Scientist: The target is a leucine-rich repeat domain-containing protein from Bacillota, possibly just one domain of it: MYEHGGLTELIIPANITAIGEKAFVDQHITNVTLPETLTTLGTYIFMGCPYLSRARVECATVPGFCFVSTPLRSLTLSHNVTKVCAHMINYTPIQEITYEGTLAEWAAVTKESNWDGNSSTAPGNMHKVICLDGYMQYDTETHEWTEVRE

The starting design is a 92-residue minibinder: QSILEKFIDKLSKIANKLDMENPFYQRIARAYAKLIAELEENGEEGEVEIEDENGETKTLRLTKEKAEKILEDEEGKSPEAQLKKILDILIQ

Computed backbone of the complex, before any changes:
Amino acid sequence: MYEHGGLTELIIPANITAIGEKAFVDQHITNVTLPETLTTLGTYIFMGCPYLSRARVECATVPGFCFVSTPLRSLTLSHNVTKVCAHMINYTPIQEITYEGTLAEWAAVTKESNWDGNSSTAPGNMHKVICLDGYMQYDTETHEWTEVRE
Amino acid sequence: QSILEKFIDKLSKIANKLDMENPFYQRIARAYAKLIAELEENGEEGEVEIEDENGETKTLRLTKEKAEKILEDEEGKSPEAQLKKILDILIQ
């Protein structure tokens, strides 16, 4: 279905170090990369972008509410990511995240409460984090993330 | 945990039980996000227009008082019924 007319990538120039709160709310983009040069990020940056299905984060932090209410189905986090914030993917259909580091490196990433959209009474859709040497799996019965090495 | 964080958690739980491929539920999810962001920004209220399932335009308004009222409701109804009740409160 071409409701968005194909790919519309948001290009963030490499000289940009900051993106303000709600900077790209409701934009008609299909994919975005947050470059590693970003050091100051507001919340709600891509809230409600109706066609945003794919994102890549190369900076240190995924800010709170970053992709809320988007049709996000693909999220790749580079090994530079050290923090994932609250509610970053709520109201999205995403089922798995790709992290471009090892399970040990993922374990060191700071995770705010509700970073993953799961809860003990209403598990969300995102239940897997794929790493270089295995994956993390969310168990909807125990409400815990467990490691599976490959 | 603040009132607004509890409200967000309740809405997320309901959404997790809904078929989010449904365009109406997607519109509601975007409406909630806007309401919450505006309320957090100004401290008074968030406001958004949506089309309901009958095609009629409704204005939704979120205040901390309405969030508290929504949090007081018992769970145990279907997710669709819970959603309808929440929408009725936001329309008032």

What is the site like?

Colleague: It is made of target loops, with aromatics such as Tyr44, Phe65 and Tyr91, charged residues such as Lys22, Asp26 and Arg73, and small residues around Ala122. All structures and outcomes here are computed predictions, untested by experiment. The starting design, our first baseline, has no reliably placed pose.

Scientist: What does S12N do, in the binder's first helix?

Colleague: The model finds this mutant much more likely to bind. A pose emerges in which Asn12 hydrogen-bonds to the target's Asn90 and Tyr91. Its amide reaches farther than serine's hydroxyl, which may anchor the helix. This becomes the baseline.

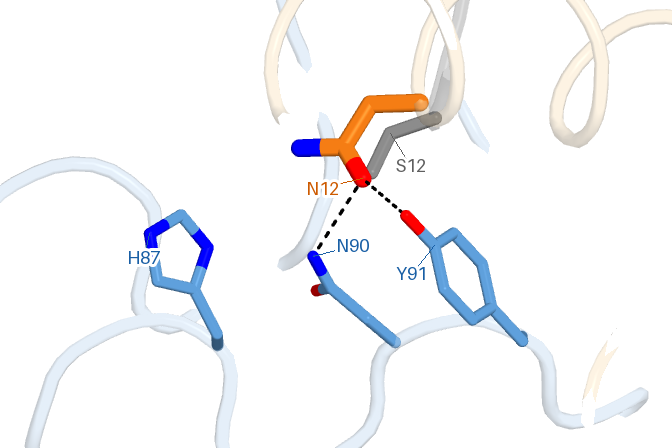
S12N (old side chain gray, new orange) with target residues His87, Asn90 and Tyr91 (blue). Each close-up shows one of several predicted models, with close polar atoms joined by dashes; a bond that most other predictions lack is treated as absent in the text.

Scientist: And M20F, in the loop after that helix?

Colleague: Predicted binding becomes far less likely. Met20 rests against target Tyr91, while Phe20 also reaches Thr92 and Pro93, and binder Glu40 gains packing on target Phe65. These added contacts don't explain the drop. We keep Met20.

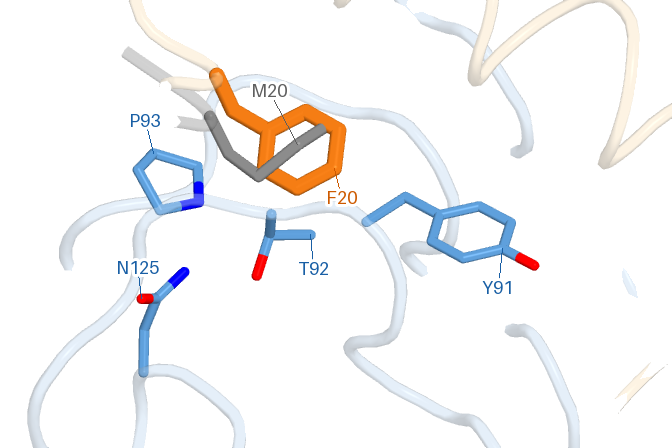
M20F with target Tyr91, Thr92, Pro93 and Asn125.

Scientist: What about Q26N, in the second helix?

Colleague: That mutant is much less likely to bind, by the model. Gln26 hydrogen-bonds to the backbone of target Tyr91, and with Asn26 the pose becomes uncertain. One carbon shorter, the amide may fall short of its partner. The baseline stands.

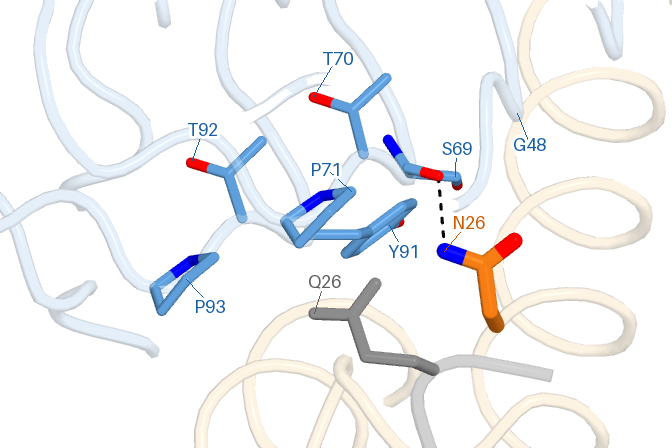
Q26N with target Gly48, Ser69, Thr70, Pro71, Tyr91, Thr92 and Pro93.

Scientist: Suppose we combine E21I in the loop with A37V in the second helix.

Colleague: The predicted chance of binding falls sharply. Glu21 forms a salt bridge with target Arg73 and touches Pro93, while Ala37 sits against target Tyr44 and Met47. The mutant has no dependable pose. Losing the charge or crowding the alanine's space could be responsible, but the pair doesn't separate them. Neither is kept.

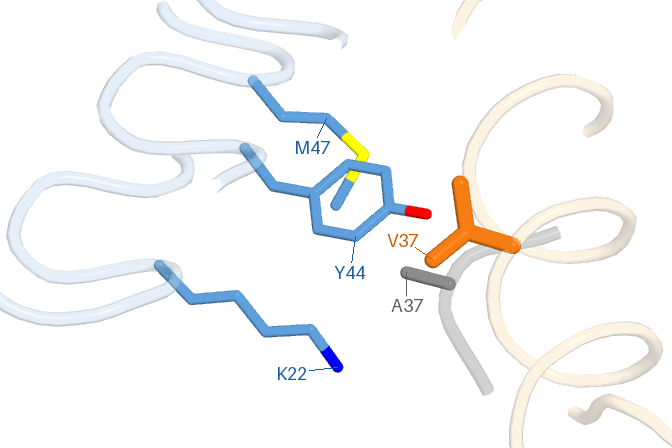
A37V with target Lys22, Tyr44 and Met47.

Scientist: How does L11M fare, in the first helix?

Colleague: It is far less likely to bind, the model says. Leu11 only grazes target Tyr91. Met11 packs against it, but binder Met20 loses its own contact with that ring, so the two may compete for room. Leu11 stays.

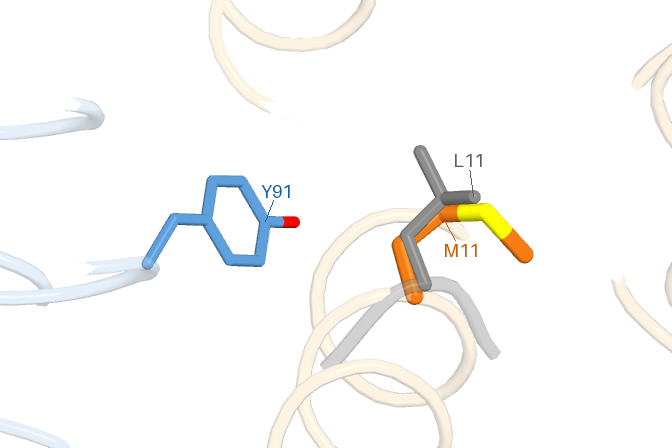
L11M with target Tyr91.

Scientist: And E40R, in the second helix?

Colleague: The model rates binding much less likely. Glu40 hydrogen-bonds to target Tyr44, and with Arg40 no clear pose remains. A carboxylate can accept a hydrogen bond from the tyrosine hydroxyl, whereas the longer, positive arginine is a donor, which probably suits this spot poorly. We keep glutamate.

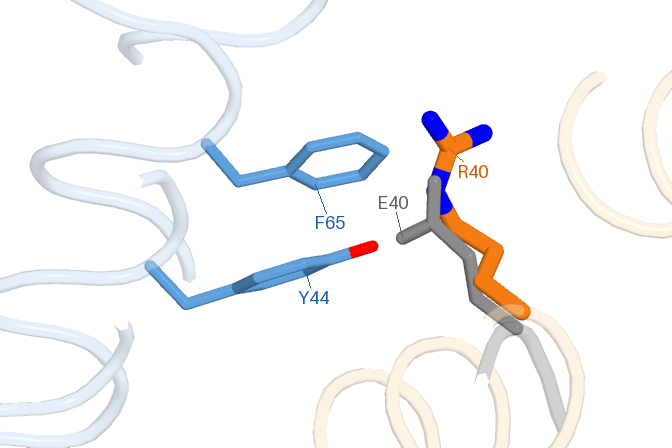
E40R with target Tyr44 and Phe65.

Scientist: What happens with N16I, in the first helix?

Colleague: Binding is predicted to be far less likely. Asn16 hydrogen-bonds to the target backbone at Gly117 and Ala122 and lies against Ala122, Pro123 and Gly124. Isoleucine's side chain cannot make those bonds, which may be why the model no longer settles on a pose. Asn16 stays.

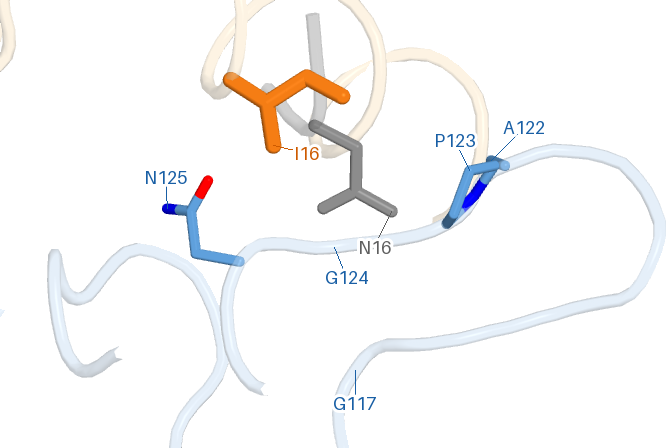
N16I with target Gly117, Ala122, Pro123, Gly124 and Asn125.

Scientist: What about E21K by itself?

Colleague: This mutant is much less likely to bind, by the model. Glu21's salt bridge to target Arg73 and contact with Pro93 give way to an uncertain pose. Lysine would put like charges together. Both replacements tried here remove the negative charge, which suggests it matters, and the baseline retains it.

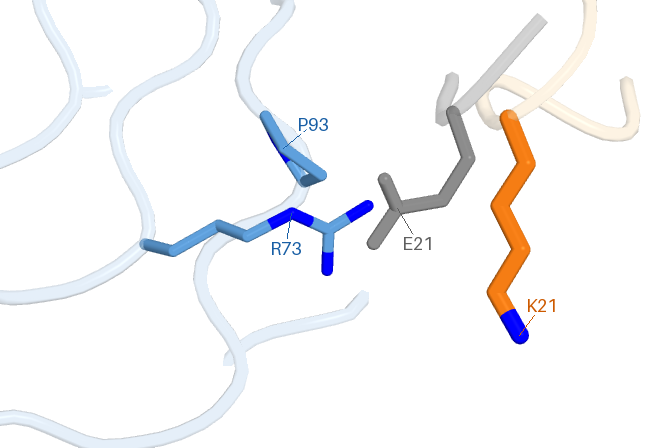
E21K with target Arg73 and Pro93.

Scientist: And I36E, in the second helix?

Colleague: The model makes it far less likely to bind. Ile36 packs against target Phe65, and with Glu36 there is no trustworthy pose. Burying a charge against that nonpolar ring is probably costly. We keep isoleucine.

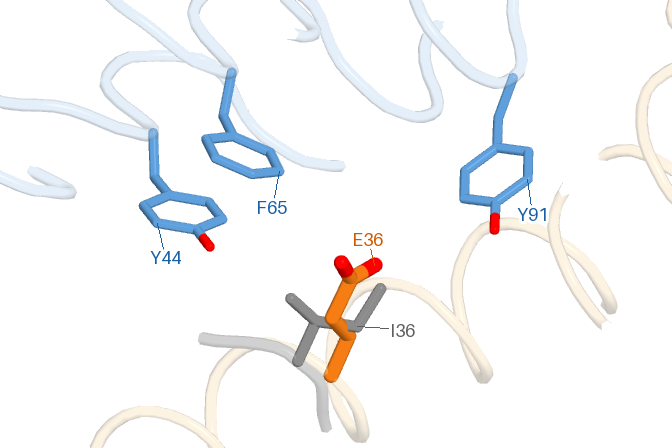
I36E with target Tyr44, Phe65 and Tyr91.

Scientist: Does K13F, in the first helix, change things?

Colleague: Yes, the predicted likelihood of binding drops steeply. Lys13 touches target Ala122. Phe13 adds Pro123, and binder Ala33 picks up target Tyr91, so the contacts offer no clear reason. Lys13 stays.

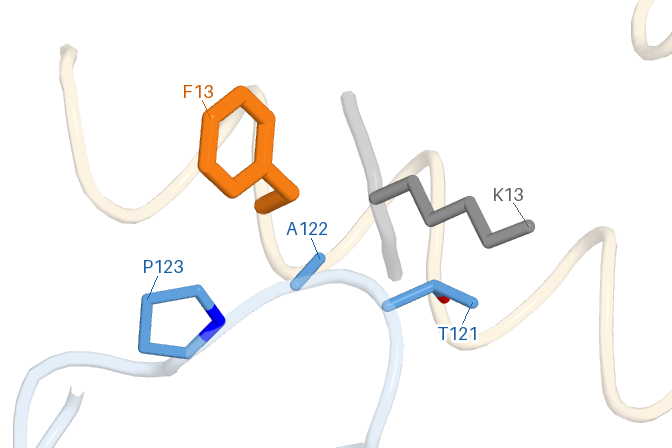
K13F with target Thr121, Ala122 and Pro123.

Scientist: What does L11T do?

Colleague: It makes the binder more likely to bind, by the model. Where leucine just brushes target Tyr91, Thr11 both packs against it and hydrogen-bonds to it. A short polar side chain seems to suit this ring better than leucine or methionine.

The neighbors shift too. Binder Ile8 meets target Phe65, and Asn12 gains packing on Asn90 and a bond to Tyr91's backbone. Meanwhile binder Ala15 loses its packing on Tyr91, and Asn16 loses its bonds to the Gly117 and Ala122 backbone. This mutant is the new baseline.

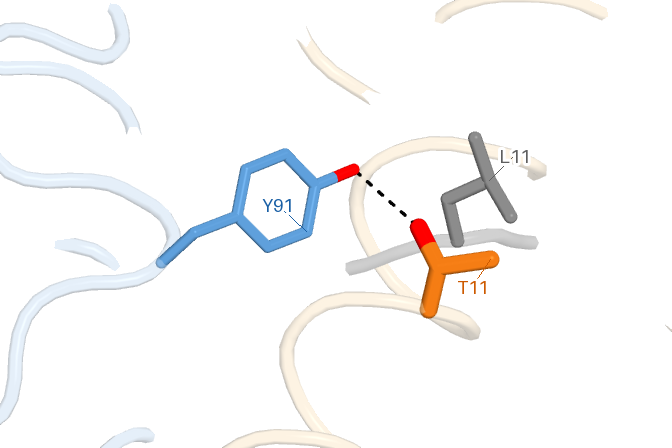
L11T with target Tyr91.

Scientist: And A15S, one helical turn along?

Colleague: The model considers this mutant more likely to bind. Alanine and serine both make only glancing contact with target Tyr91, so the contacts leave the gain unexplained. Ser15 is carried forward.

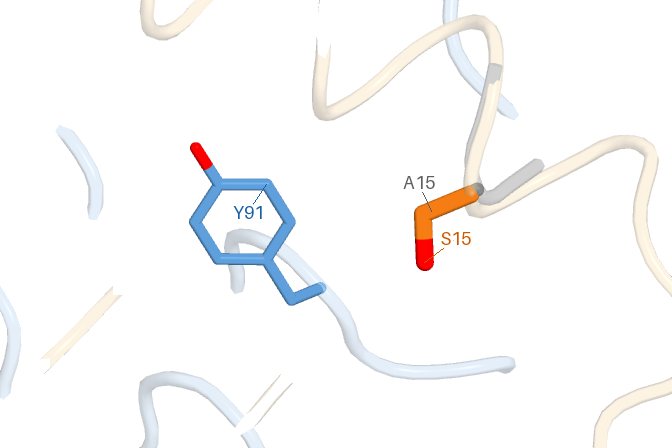
A15S with target Tyr91.

Scientist: How about E40Y?

Colleague: It is less likely to bind, according to the model. Tyr40 trades glutamate's hydrogen bond to target Tyr44 for packing on Phe65, and binder Lys34 loses contact with target Met47. As with arginine, the result suggests that the carboxylate is the better partner for Tyr44. Glu40 stays.

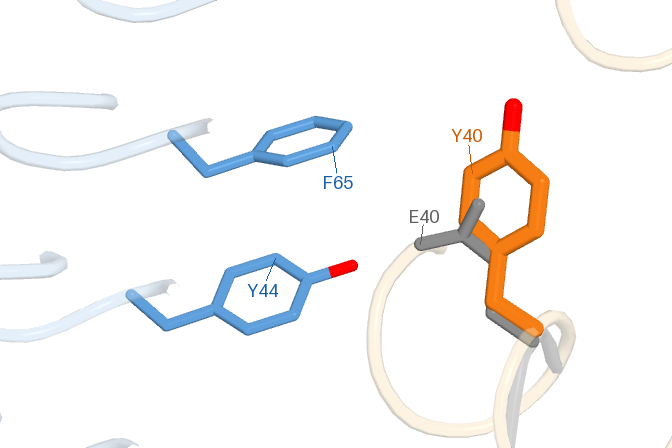
E40Y with target Tyr44 and Phe65.

Scientist: What if D9E, in the first helix, comes together with M20F?

Colleague: Together they make predicted binding more likely. Asp9 hardly reaches target Asn114, Ser119 and Ala122, whereas the longer Glu9 hydrogen-bonds to Ser119. Met20 has no consistent target contact in this baseline, and Phe20 packs against target Pro71 and Pro93. Binder Lys13 gains target Pro123, and Asn16 gains Gly124 and a bond to Thr92's backbone, though Lys34 loses Met47.

M20F alone hurts the earlier baseline, but both the background and the accompanying replacement differ now, so neither change can take the credit. Both enter the baseline.

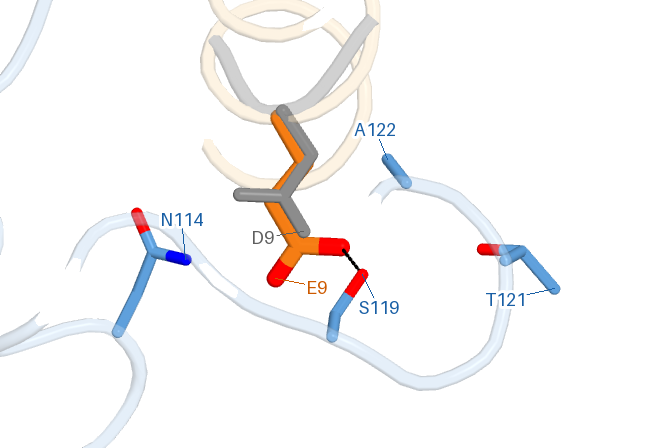
D9E with target Asn114, Ser119, Thr121 and Ala122.

Scientist: And F20S with I36L?

Colleague: By the model, this mutant is about as likely to bind as the baseline. Ser20 gives up target Pro71, keeps Pro93 and hydrogen-bonds to Arg73. Leu36 keeps isoleucine's contact with target Tyr91 but loses Phe65. The effects may cancel, or both may be small. The baseline is unchanged.

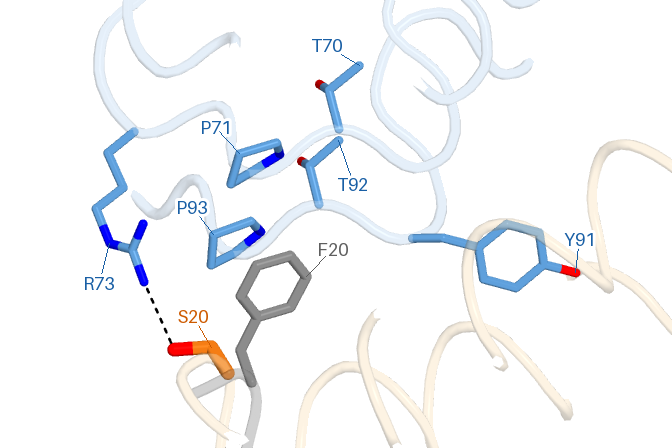
F20S with target Thr70, Pro71, Arg73, Tyr91, Thr92 and Pro93.

Scientist: Which design comes out best overall?

Colleague: The one carrying D9E, L11T, S12N, A15S and M20F. It has a confidently predicted interface and is modelled as far more likely to bind than the start. Its sequence is: QSILEKFIEKTNKISNKLDFENPFYQRIARAYAKLIAELEENGEEGEVEIEDENGETKTLRLTKEKAEKILEDEEGKSPEAQLKKILDILIQ

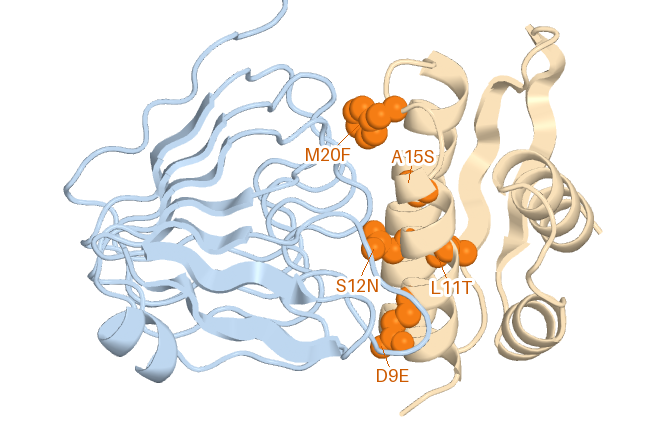
The final complex, with the target pale blue, the binder pale orange and side chains that differ from the start as orange spheres.

Scientist: So what does this target want from a binder?

Colleague: The predictions favor polar side chains on the first helix: Thr11 and Asn12 bonding to target Tyr91, and Asn16 bonding to loop backbone, finally at Thr92 and Asn125. Ser15 helps for unclear reasons, and Glu9 reaches target Ser119, though its benefit is not isolated.

On the second helix, they favor a nonpolar residue at 36 against target Phe65 and Tyr91, with Ala33 and Ala37 lying against Met47. Gln26 is preferred to asparagine, despite making no contact in the final interface. Glutamates suit binder positions 21 and 40, facing target Arg73 and Tyr44. Binder Lys34 and Glu41 add salt bridges to target Asp26 and Lys22, though neither is varied. Position 20 seems to depend on context.

The predictions argue against positive charge at 21 or 40, tyrosine at 40, glutamate at 36, and methionine at 11, phenylalanine at 13 or isoleucine at 16. Extra nonpolar contact alone does not reliably make predicted binding more likely.